# Minibinder design against a DUF5615 domain-containing protein

The target was a DUF5615 domain-containing protein from a Chloroflexota bacterium.

Target sequence: MANPEPPLYLDECVALEVGERLRRAGFDVVTAHECGALGASDEAQLELATRMGRVLVTHNARHFAPLGREWFLSGRRHAGIIIVPLCPPSEVCARVLKLLASQQLSLEDQVLWASE

Starting binder: MISIEKLKKLYEKAFDLAFDYEDVDREDVEEIKREYEELVEEFVKEGDKYDEEFAERAIKFLKNIGNILKFLENIVDEREREERRRRRRRRRR

Predicted structure:
Amino acid sequence: MANPEPPLYLDECVALEVGERLRRAGFDVVTAHECGALGASDEAQLELATRMGRVLVTHNARHFAPLGREWFLSGRRHAGIIIVPLCPPSEVCARVLKLLASQQLSLEDQVLWASE
Amino acid sequence: MISIEKLKKLYEKAFDLAFDYEDVDREDVEEIKREYEELVEEFVKEGDKYDEEFAERAIKFLKNIGNILKFLENIVDEREREERRRRRRRRRR
């Protein structure tokens, strides 16, 4: 299979500039803003991203990491979650790119921490 | 051999370390790494004996644990590099 980058969903806490940068890097990106999901609960956002087959990108480890674990352990599927530290948008983009370059195609049910 | 309970136990152990990564140290990471490598070896050695549904779930556990382990290794590696840099700066007063 050719390696299309996985489609991404950026939750409310991720700056819009990150989405713009990721799109310039060739990713298929939607944001919570664009989906009309502002103010939605974390679970509702994960449900939405999952229905779209999109990997959810967030800075909010405290909420999304346990949620991803809970879904996985209970057999509830998700399309993947990337947790990236809060940092300048160009660095957020670089960390996401580096993480994805090191992965196989499927991130289903995975919670990934994008460090350095 | 390998069971969902073994996989879940290691996954939860690794996840707890990642969730509180500020408190993790090299010893914690090396323990997870040893347990992970043992489970991977066991799974690969007998993988043909597992049904497809079990194998798919086991692979997802192992991928999750492996991703956590990579993250934790980076954390402790970076802290050790920072510690060496701080000691060098103090010696150059």

All structures and binding outcomes here are computational predictions, and none comes from an assay.

Trial 1. The predicted effect of Glu12Met, Phe19Glu and Asn64Asp was weaker target engagement than in the parent, the starting design. Asn64 had hydrogen-bonded to the backbone of target Asp109 and Val111, whereas Asp64 made no lasting contact, perhaps repelled by that acidic stretch. Glu19 lost the phenyl ring's packing on target Ala65, and Met12 moved from target Leu73 to Arg69. The binder also shifted, pulling its Tyr11 off the target. The swaps were dropped.

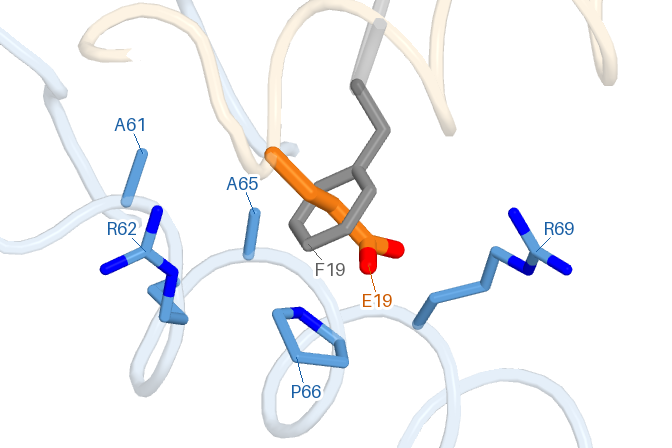
Phe19Glu beside target Arg62, Ala65 and Pro66, with the old side chain in gray, the new one in orange and target residues in blue. Each close-up shows one of several predicted models, with close polar atoms joined by dashes; only those that persist from model to model count as bonds in the text.

Trial 2. Predicted affinity after Tyr11His, Phe19Tyr and Phe61Leu stood far below the parent's. Binder Tyr11 and Phe61 had both rested on target Phe72 and Leu73, and Phe19 on target Arg62, Ala65 and Pro66. Shrinking the first two may have undercut that hydrophobic contact, but no reliable bound structure emerged to show it.

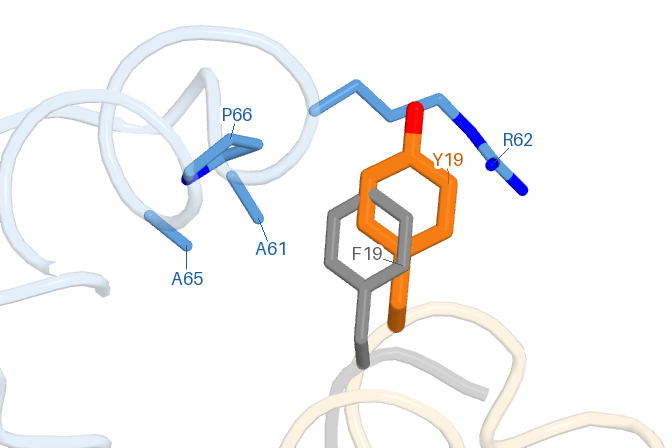
Phe19Tyr near target Ala61, Arg62, Ala65 and Pro66.

Trial 3. In the model, Arg57Asn and Lys60Glu left the binder much worse at binding. Arg57, in the binder's third helix, had hydrogen-bonded to the backbone of target Phe72 and Leu73, which the shorter Asn no longer did. Lys60 had formed salt bridges with target Glu108 and Asp109, while Glu60 put a negative charge beside Asp109. Either change could explain the drop.

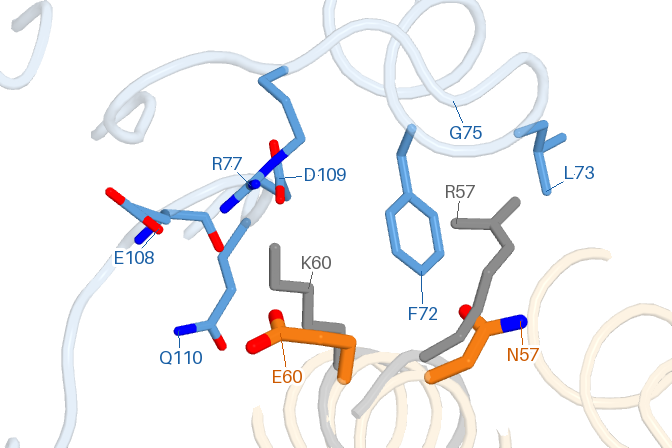
Lys60Glu and Arg57Asn with target Phe72, Leu73, Glu108 and Asp109.

Trial 4. Asp16Ser and Lys63Glu appeared inconsequential for predicted binding, and the parent stayed. Ser16 gave up a salt bridge to target Arg69. Glu63 lay against target Leu105, in place of the lysine's hydrogen bond to the target Ser106 backbone and its contact with Gln110. Neither original side chain seemed essential.

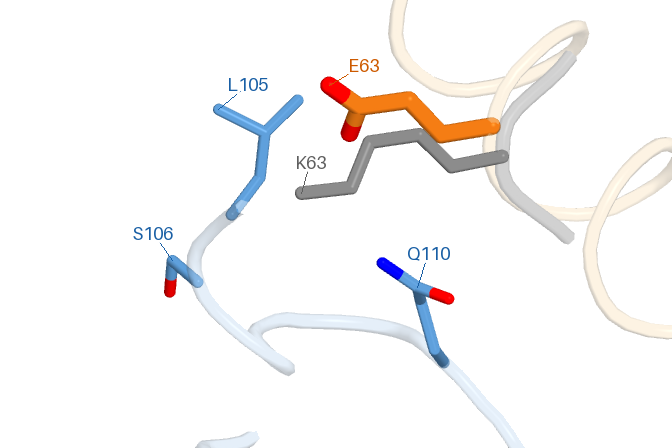
Lys63Glu beside target Leu105, Ser106 and Gln110.

Trial 5. Lys8Phe and Phe61Leu were flagged for a large predicted loss of affinity. Phe8 lay on target Leu73, as the lysine had. Leu61 still met target Phe72 but no longer reached Leu73, and binder Tyr11 came away from Phe72. Leucine may have been too small to fill this space, though it was not tested alone.

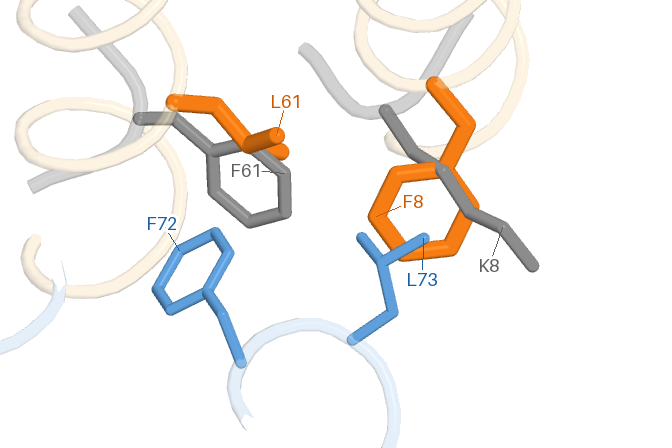
Phe61Leu and Lys8Phe against target Phe72 and Leu73.

Trial 6. With Tyr11Lys and Phe15Tyr in the binder, predicted affinity fell sharply. Both sites lie on the binder's first helix, where Tyr11 had covered target Arg69, Phe72 and Leu73, and Phe15 had covered target Ala65 and Arg69. The model found no convincing placement. A positive charge near Arg69 and a buried hydroxyl were both plausible causes.

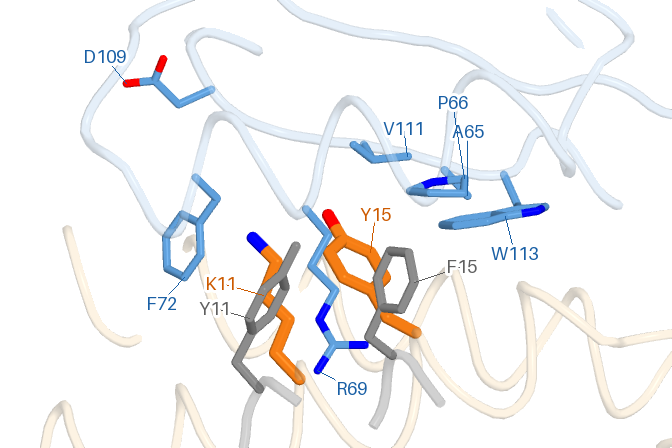
Phe15Tyr and Tyr11Lys among target Ala65, Pro66, Arg69 and Phe72.

Trial 7. The modelled effect of Asp20Val, Phe61Tyr and Lys70Phe was reduced engagement relative to the parent. Binder position 20, in a loop, stayed off the target, and Phe70 settled on target Ser102, which the lysine had only grazed. Tyr61 kept target Phe72 but lost Leu73. Binder Arg57 also lost its hydrogen bonds to their backbone, which may have outweighed the new packing.

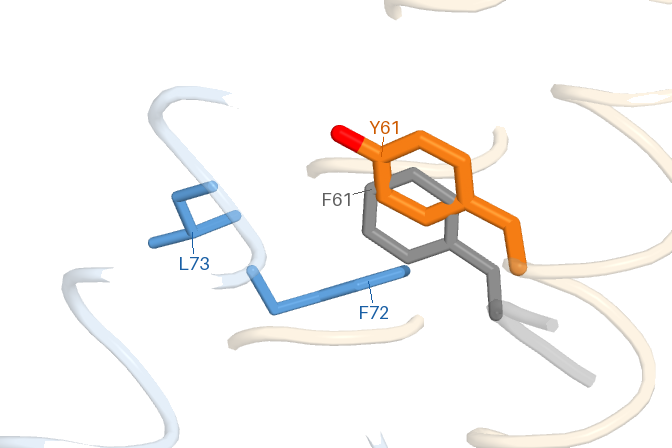
Phe61Tyr next to target Phe72 and Leu73.

Trial 8. After Phe15Ile, Asn64Glu and Phe71Trp, computed affinity stood well below the parent's. The complex was too uncertain for new contacts to be read. The swaps removed the ring on target Ala65 and Arg69, enlarged the one on target Trp113 and Ser115, and again put an acid near target Asp109. Their effects could not be separated.

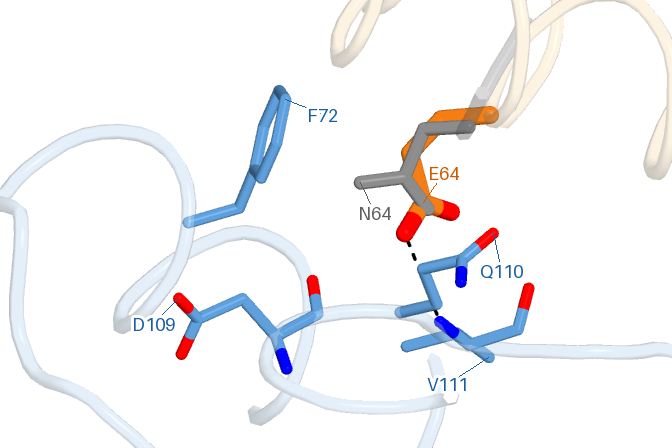
Asn64Glu near target Phe72, Asp109, Gln110 and Val111.

Trial 9. Tyr11Glu and Asp20Tyr appeared to leave the modelled binder far worse at binding. Glu11 gained a salt bridge to target Arg69 but gave up the tyrosine's packing on Phe72 and Leu73, and binder Asp16 lost its own bridge to Arg69. Position 20 still made no stable contact. A charge at position 11 seemed a poor substitute for a nonpolar surface.

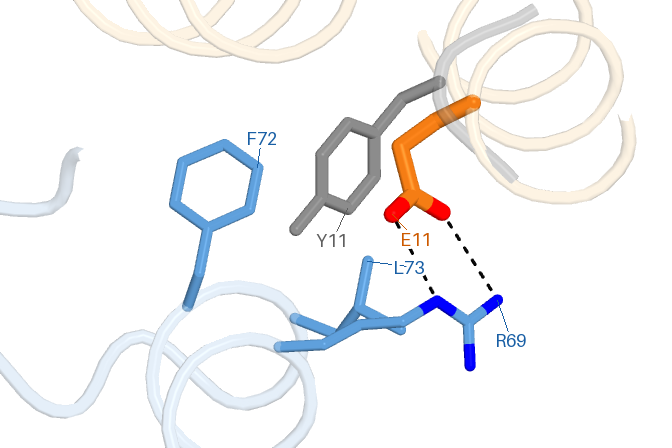
Tyr11Glu with target Arg69, Phe72 and Leu73.

Trial 10. Asn64Leu and Phe71Tyr appeared beneficial to predicted binding, and this design became the parent. Leu64 traded the asparagine's hydrogen bonds to target Asp109 and Val111 for packing on Phe72, while keeping a backbone hydrogen bond to target Gln110. Tyr71 stayed on target Trp113 but left Ser115. Covering more of Phe72 with a hydrophobic side chain was a plausible source of the gain, though neither swap was isolated.

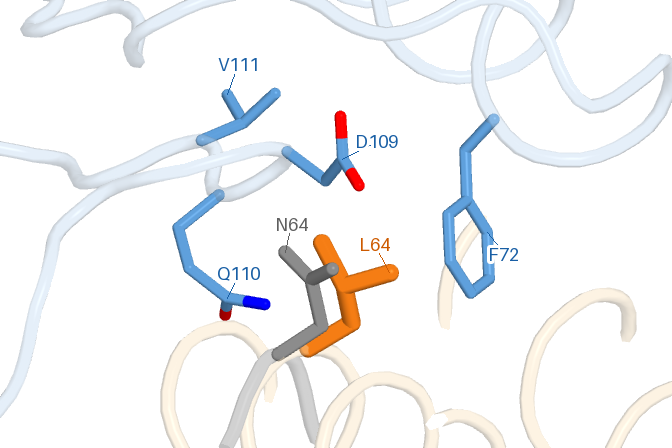
Asn64Leu among target Phe72, Asp109, Gln110 and Val111.

Trial 11. Phe61Tyr and Asn67Thr raised a flag for a large drop in predicted affinity against the new parent. Tyr61 packed on target Phe72 and Leu73 as phenylalanine had. Thr67 only brushed target Leu112, on which Asn67 had rested, and binder Arg57 lost its hydrogen bond to the Phe72 backbone. These modest changes did not clearly explain so large a loss.

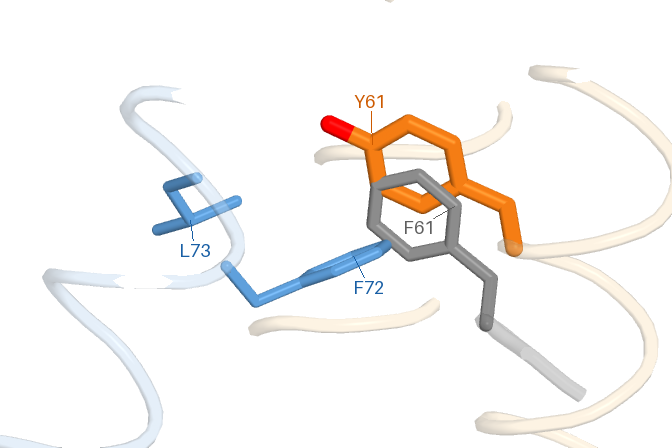
Phe61Tyr against target Phe72 and Leu73.

Trial 12. When Tyr11Val, Glu12Tyr and Lys63Leu went into the binder, predicted affinity held, and the parent was kept. Val11 scarcely reached target Leu73, but Tyr12 exchanged a salt bridge with target Arg69 for packing on Arg69 and Leu73. The ring at position 12 may have stood in for the one removed next door. Leu63 moved from target Ser106 and Gln110 onto Leu105.

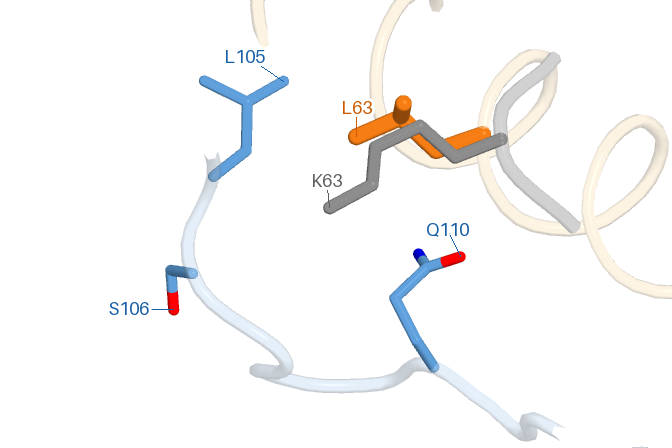
Lys63Leu beside target Leu105, Ser106 and Gln110.

Trial 13. The predicted effect of Tyr11Phe, Phe61Tyr and Lys63Arg was improved engagement, and all were carried forward into a new parent. Phe11 kept target Arg69 and Leu73, and Tyr61 kept target Phe72 and Leu73. Arg63 retained the lysine's contacts with target Ser106 and Gln110 and added packing on Leu105, possibly through its greater reach. Tyr61 had also appeared in weaker designs, so its value seemed to depend on the accompanying swaps.

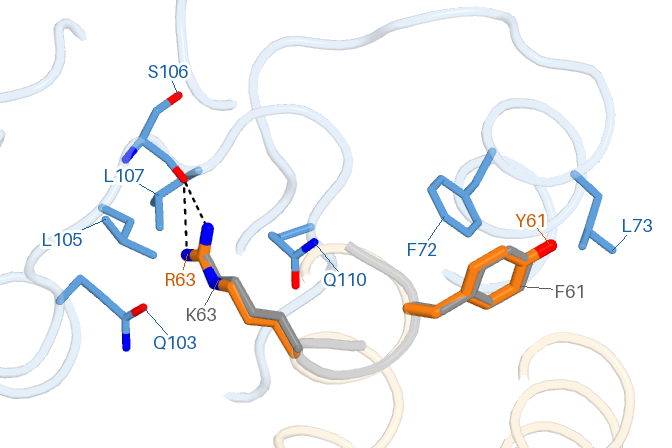
Lys63Arg and Phe61Tyr with target Phe72, Leu73, Leu105, Ser106 and Gln110.

Trial 14. Expected affinity after Glu22Asp and Tyr61Trp stood below the parent's. Asp22, in a binder loop, lost a marginal contact with target Arg62. Trp61 still lay on target Phe72 and Leu73, but binder Arg57 came off Phe72 and binder Glu12 came off Leu73. The larger ring may have crowded its neighbours.

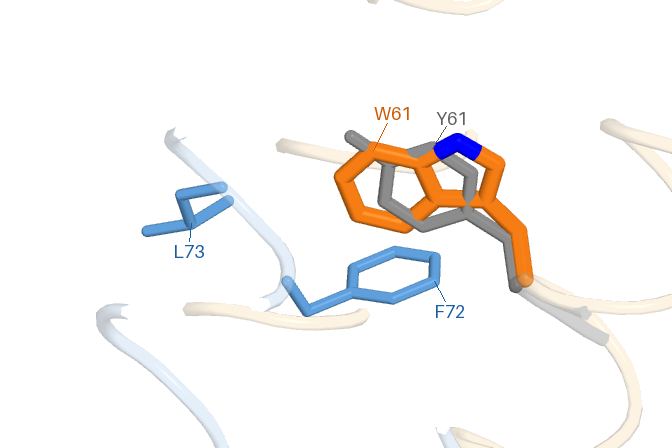
Tyr61Trp against target Phe72 and Leu73.

Trial 15. In the model, Lys8Gln, Phe15Met and Arg57Pro left the binder much poorer at binding. No dependable complex was obtained. Lys8 had touched target Leu73, and Phe15 had lain across target Ala65, Pro66 and Arg69. Proline could not reproduce the hydrogen bond from Arg57 to the target Phe72 backbone, and may also have distorted the binder's third helix.

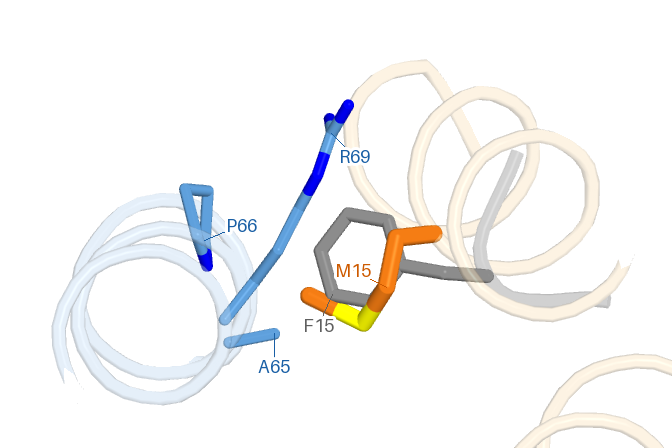
Phe15Met near target Ala65, Pro66 and Arg69.

Trial 16. Phe19Met and Asn74Thr appeared to make little difference to predicted binding, and were not kept. Met19 preserved the packing on target Pro66 and added Arg62. Thr74 hydrogen-bonded to target Glu116, which the asparagine had hardly reached, while binder Glu12 lost contact with target Leu73. The added contacts brought no evident net gain.

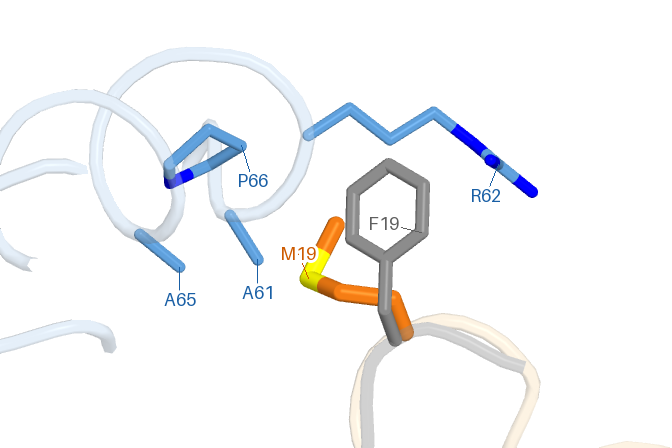
Phe19Met beside target Ala61, Arg62, Ala65 and Pro66.

The best design overall came from trial 13 and carried Tyr11Phe, Phe61Tyr, Lys63Arg, Asn64Leu and Phe71Tyr. It was predicted to bind better than the starting design, with a confidently modelled interface.

Final binder: MISIEKLKKLFEKAFDLAFDYEDVDREDVEEIKREYEELVEEFVKEGDKYDEEFAERAIKYLRLIGNILKYLENIVDEREREERRRRRRRRRR

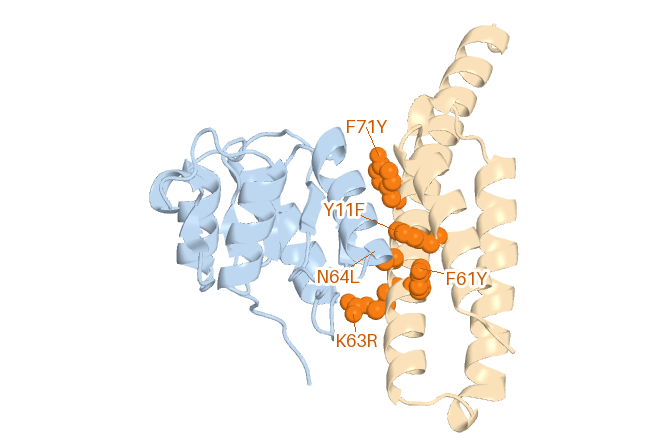
The final complex, with the target in pale blue, the binder in pale orange and the side chains that differ from the start as orange spheres.

The predictions favored hydrophobic cover over target Phe72 and Leu73, supplied by Phe or Tyr at binder position 61, Leu at 64 and Phe at 11. A ring at 12 may substitute for the one at 11. They also favored Phe15 across target Ala65, Pro66 and Arg69, since every design that replaced it lacked a reliable complex. Position 19 accepted Phe or Met on target Pro66, and binder Ile68 and Tyr71 covered target Trp113.

Around this core, the predictions favored long, basic side chains on the binder: Arg57 at the target Phe72 backbone and Lys60 facing target Glu108 and Asp109. Arg63 reached target Leu105 and Ser106, though that position tolerated Glu and Leu too.

The modelled results argued against His or a charged residue at binder position 11, Glu or Tyr at 19, Asn or Pro at 57, acids at 60 or 64, Leu or Trp at 61, and Thr at 67. Every swap was made alongside others, so each of these preferences remains an inference.